Designing a minibinder against ribosomal protein bL19

A single tyrosine stands out in the site considered here, on a helix it shares with leucine, isoleucines and lysines. The target is bL19, a protein of the large subunit of the bacterial ribosome.

Target sequence: MDHLVKIIEKKYEKKEIPDFRPGDTVRVHVKVIEGDRERTQVFEGIVIAKRGSGINKTFTVRRIGSHGVGVERIFPVHSPVVEKIEVVRKGKVRRAKLYYLRNVRGKIRIKERRD

Starting minibinder, 76 residues: SSEFVEATLTIFLIAYKRFLERHGGNSEFTFDEFLDSVELEEFAELVRETLEERGMEDPEDWVEFFLEILEEVRNR

Every structure and binding outcome described here is predicted by computer, not measured.

At the start, binder helices 1, 2 and 4 meet the target's first helix around Leu4, Ile7, Ile8, Lys11 and Tyr12. Binder Trp62 rests against target loop residues Ile55, His78, Ser79 and Pro80. Each candidate is made from the best design so far, called the working design, and compared with it.

What happens when binder helix 1 takes p.Thr8Val and p.Leu9Lys?

Result: The candidate ranks about the same and is set aside. Binder Val8 meets target Ile8 as threonine does. Lys9 keeps leucine's contact with target Val5 but gives up Met1 and Leu4, a loss that new contacts elsewhere may offset.

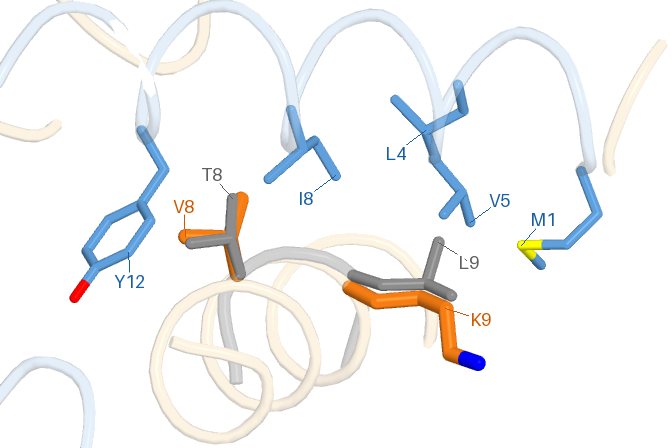
Mutations p.Thr8Val and p.Leu9Lys, with old side chains gray, new ones orange, and target Met1, Leu4, Val5, Ile8 and Tyr12 blue. Only one of the repeated predictions is pictured each time, with dashes for its possible hydrogen bonds; some don't hold up in repeat predictions, and the text doesn't count them.

How does p.Thr8Val fare alone?

Result: The ranking is essentially unchanged, so the starting design stays. Replacing threonine's hydroxyl with a methyl preserves the contact with target Ile8. Nearby contacts shift both ways: binder Phe4 reaches that isoleucine, while Phe12 leaves it.

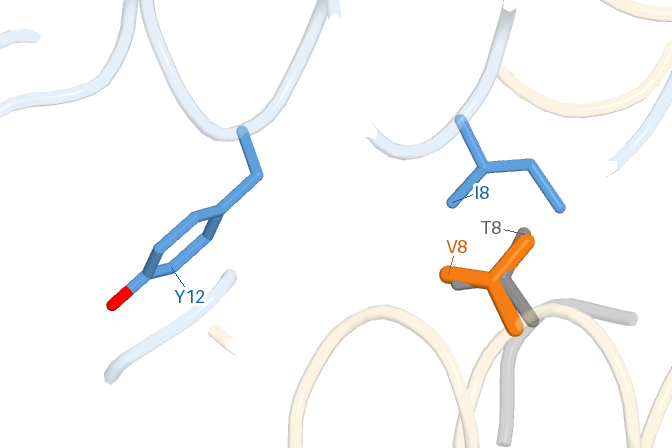
Mutation p.Thr8Val beside target Ile8 and Tyr12.

What follows from pairing p.Leu9Glu with p.Trp62His?

Result: This is a poorer predicted binder, with no reliable placement on the target. In the working design, Leu9 touches target Met1, Leu4 and Val5, and Trp62 spans the target loops. More polar side chains plausibly suit these surfaces less well, though neither mutation can be blamed alone.

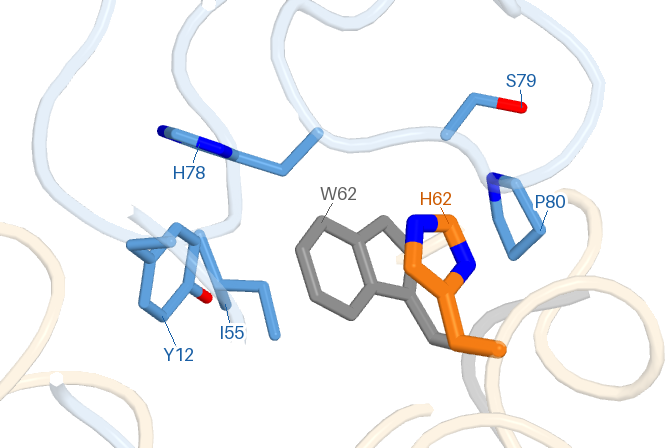
Mutation p.Trp62His with target Ile55, His78, Ser79 and Pro80.

And if the mutations are p.Leu9Phe and p.Glu72Ile?

Result: The candidate ranks far worse, and its position on the target is uncertain. Isoleucine cannot form the salt bridge that Glu72, on binder helix 4, makes with target Lys11, and phenylalanine may crowd the beginning of the target helix. Either could contribute.

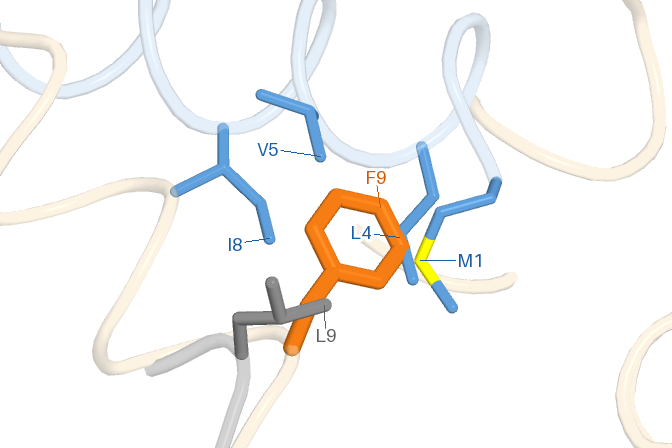
Mutation p.Leu9Phe, laid onto the working design's pose, near target Met1, Leu4, Val5 and Ile8.

What do p.Glu72Lys and p.Val73Ile do on binder helix 4?

Result: The calculation disfavors them and gives no dependable bound arrangement. Lys72 would put a positive charge beside target Lys11, presumably trading attraction for repulsion. The effect of enlarging Val73, which lies against target Leu4 and Ile7, cannot be separated out.

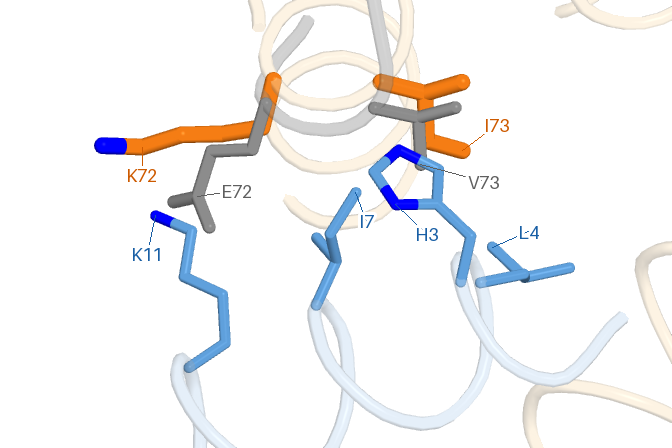
Mutations p.Glu72Lys and p.Val73Ile with target His3, Leu4, Ile7 and Lys11.

How does the design respond to p.Ala7Gly with p.Thr8Val?

Result: It ranks better, and this candidate becomes the working design. Since Val8 alone makes little difference, Gly7 appears to matter, by itself or in combination. The contacts do not explain why: binder position 7 only grazes target Ile55 before and after, and position 8 stays against target Ile8.

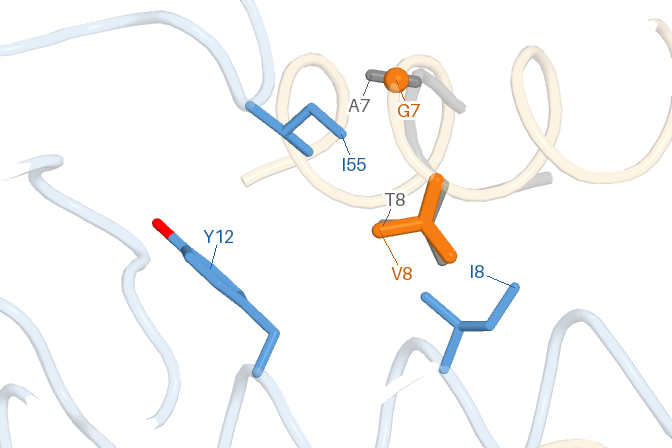
Mutations p.Ala7Gly and p.Thr8Val near target Ile8, Tyr12 and Ile55.

What comes of p.Val5Ser and p.Gly7Tyr, in the same helix?

Result: The pair makes a poorer predicted binder. Tyr7 does settle against target Ile55, but Ser5 retains little of valine's contact with target Ile8 and Glu9. The salt bridge from binder Glu3 to target Lys57 also disappears. Lost hydrophobic packing, a helix displaced by the bulky ring, or both may be responsible.

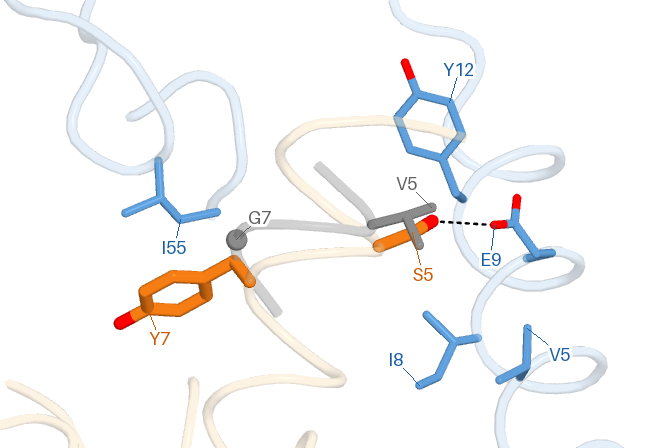
Mutations p.Val5Ser and p.Gly7Tyr with target Ile8, Glu9, Tyr12 and Ile55.

What is the effect of p.Ser2Asn, just ahead of binder helix 1?

Result: This mutation is favored by the calculation and carried forward. Serine has no consistent partner on the target, whereas asparagine lies against target Tyr12. The longer side chain probably helps by bringing its flat amide within reach of the ring.

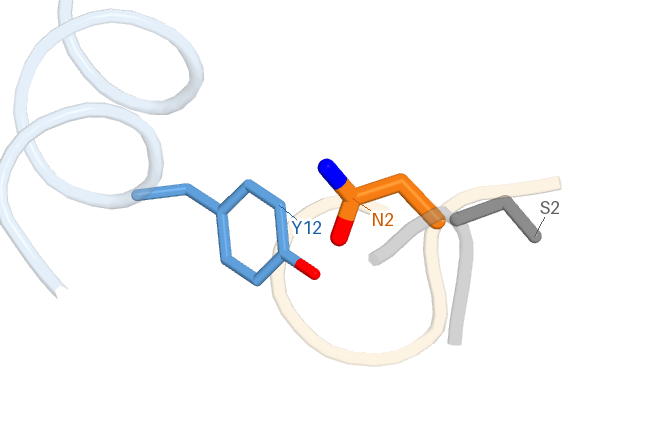
Mutation p.Ser2Asn beside target Tyr12.

Where do p.Phe4Tyr and p.Glu57Met leave the design?

Result: The candidate is a better predicted binder, and both mutations join the working design. Tyr4 keeps phenylalanine's contacts with target Ile8, Tyr12 and His78 and adds Lys15. In the binder loop before helix 4, Met57 touches target Ile74 and Pro76 as glutamate does, but an uncharged chain should suit those nonpolar partners better. The credit cannot be divided.

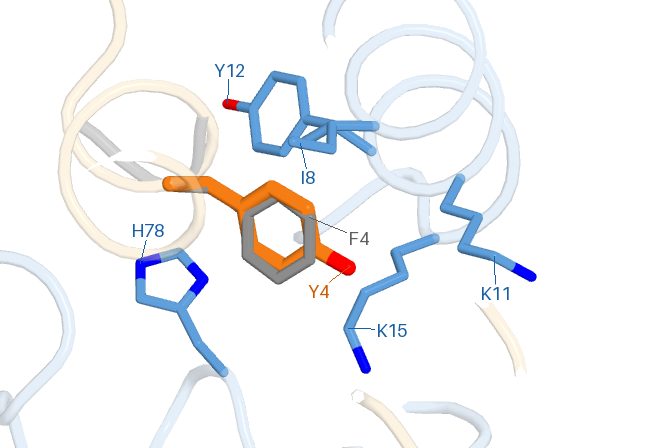
Mutation p.Phe4Tyr among target Ile8, Lys11, Tyr12, Lys15 and His78.

What about p.Ile69Val and p.Arg76Lys, toward the binder's C terminus?

Result: The calculation shows no real preference, and neither is kept. The smaller Val69 still meets target Lys11, while Lys76 only brushes target His3, where arginine makes fuller contact. That terminal contact may therefore contribute little.

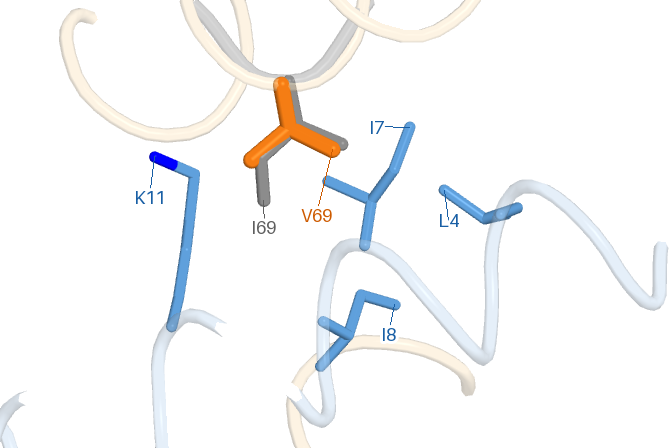
Mutation p.Ile69Val with target Leu4, Ile7, Ile8 and Lys11.

How do p.Glu3Phe and p.Val5Arg play out on binder helix 1?

Result: They are strongly disfavored by the calculation. Arg5 gains a salt bridge to target Glu9, but Phe3, though still against target Gly54, loses glutamate's salt bridge to Lys57 and hydrogen bond to His78. Binder Asn2 and Tyr4 also lose target Tyr12 and Lys15, respectively. One new ion pair apparently cannot make up for the disrupted network.

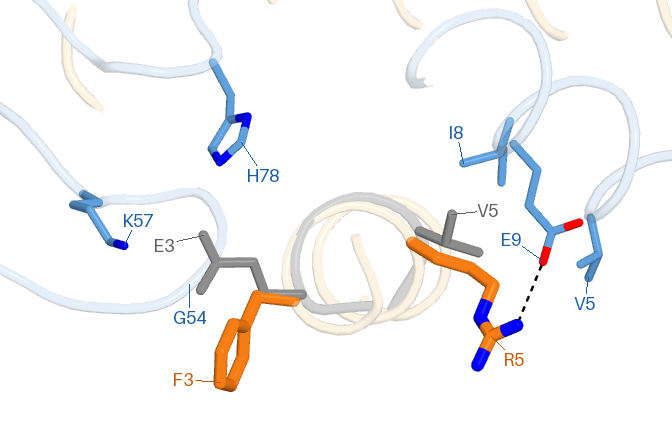
Mutations p.Glu3Phe and p.Val5Arg with target Ile8, Glu9, Gly54, Lys57 and His78.

What if p.Met57Arg is combined with p.Ile69Trp?

Result: A far poorer predicted binder emerges, and it cannot be placed with confidence. Arg57 would bring charge to target Ile74 and Pro76, and Trp69 may be too large for isoleucine's place beside target Lys11. Both explanations remain conjecture.

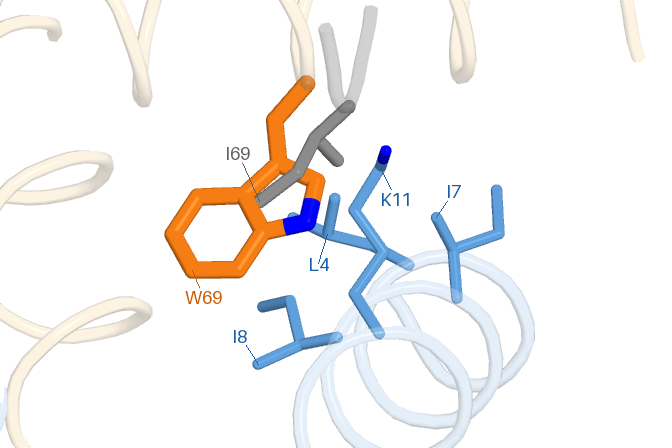
Mutation p.Ile69Trp near target Leu4, Ile7, Ile8 and Lys11.

What does p.Phe12Ile do on binder helix 1?

Result: The candidate ranks about level, and the working design keeps Phe12. Both side chains touch target Leu4, suggesting that an aliphatic group serves here about as well as an aromatic ring.

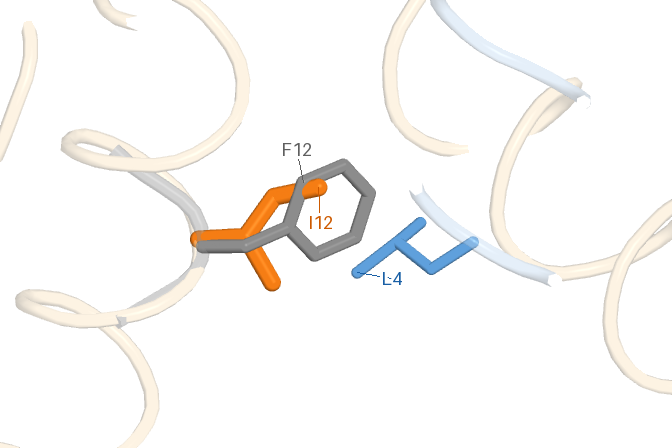
Mutation p.Phe12Ile beside target Leu4.

How does a candidate with p.Met57Phe and p.Glu72Ile compare?

Result: It ranks worse. Phe57 retains target Pro76 but loses Ile74, and Ile72 retains target Ile7 but loses the salt bridge to Lys11. Binder Tyr4 also parts from target Lys15. Each candidate lacking Glu72 falls behind, which points to its salt bridge, although each also carries a second mutation.

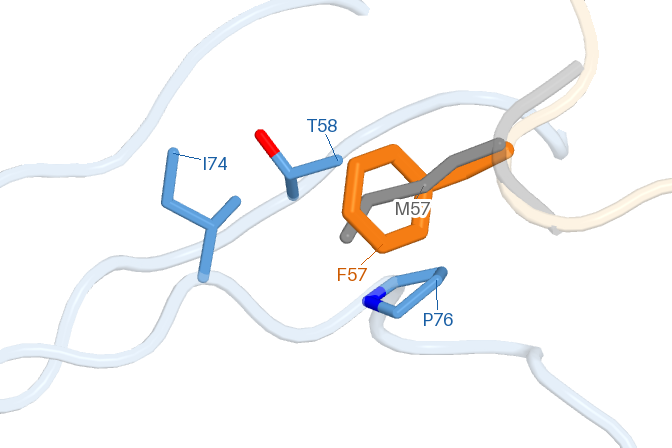
Mutation p.Met57Phe with target Thr58, Ile74 and Pro76.

What happens with p.Trp62Tyr, an exchange of aromatic residues on binder helix 4?

Result: The candidate ranks far worse. Tyrosine keeps target Ser79 and Pro80 but no longer reaches Ile55 or His78. Binder Glu3 trades its hydrogen bond to target His78 for one to the Gly54 backbone, and binder Tyr4 loses target Lys15. Tryptophan's broad double ring seems necessary to span both target loops.

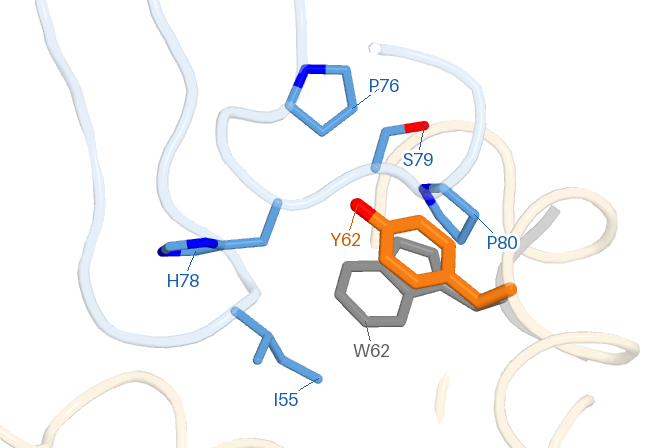
Mutation p.Trp62Tyr among target Ile55, Pro76, His78, Ser79 and Pro80.

What do the loop mutations p.Asn2Phe and p.Met57Tyr bring?

Result: The calculation disfavors the pair. Tyr57 keeps target Ile74 and Pro76 and adds Thr58, but Phe2 finds no lasting partner. Binder Ser1 takes over the contact with target Tyr12, and binder Tyr4 loses target Lys15. The rearranged N terminus may be the cost, though a poorly fitting ring at position 57 is also possible.

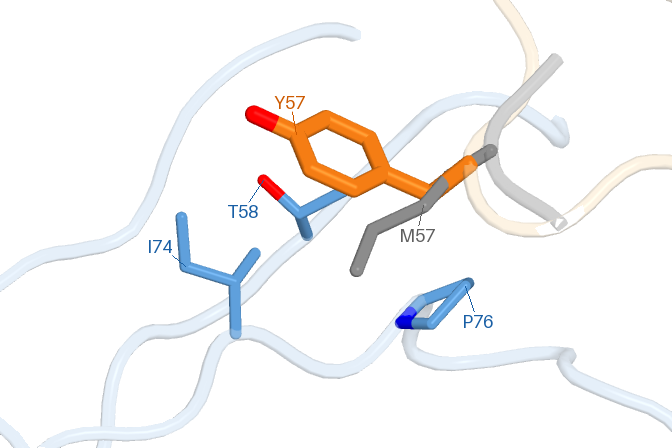
Mutation p.Met57Tyr with target Thr58, Ile74 and Pro76.

The best design overall carries p.Ser2Asn, p.Phe4Tyr, p.Ala7Gly, p.Thr8Val and p.Glu57Met. It ranks far better than the start, and its interface is predicted with confidence.

Final sequence: SNEYVEGVLTIFLIAYKRFLERHGGNSEFTFDEFLDSVELEEFAELVRETLEERGMMDPEDWVEFFLEILEEVRNR

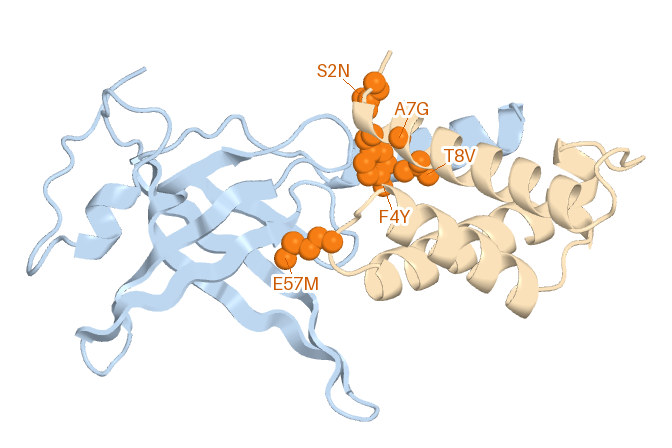
The whole final complex, with the target pale blue, the binder pale orange, and side chains that differ from the start as orange spheres.

Against this target, the predictions favor a binder that covers both the first helix and the neighboring loops. The clearest preferences, each shown by a single mutation, are tryptophan at binder position 62, spanning target Ile55 and His78 through Pro80, and asparagine over serine at position 2, against target Tyr12. Paired mutations support Tyr4 reaching target Lys15, a flexible, nonpolar Met57 on target Ile74 and Pro76, and a compact helix face of Val5, Gly7 and Val8 toward target Ile8 and Ile55. They also support keeping binder Glu3 and Glu72 opposite target Lys57 and Lys11.

The calculation tolerates isoleucine at binder position 12, and valine at 69 together with lysine at 76. It disfavors a smaller ring at 62 and, with less certainty about the individual causes, candidates that remove either of those glutamates, put arginine or an aromatic ring at 57, or bring bulky rings to 7, 9 or 69.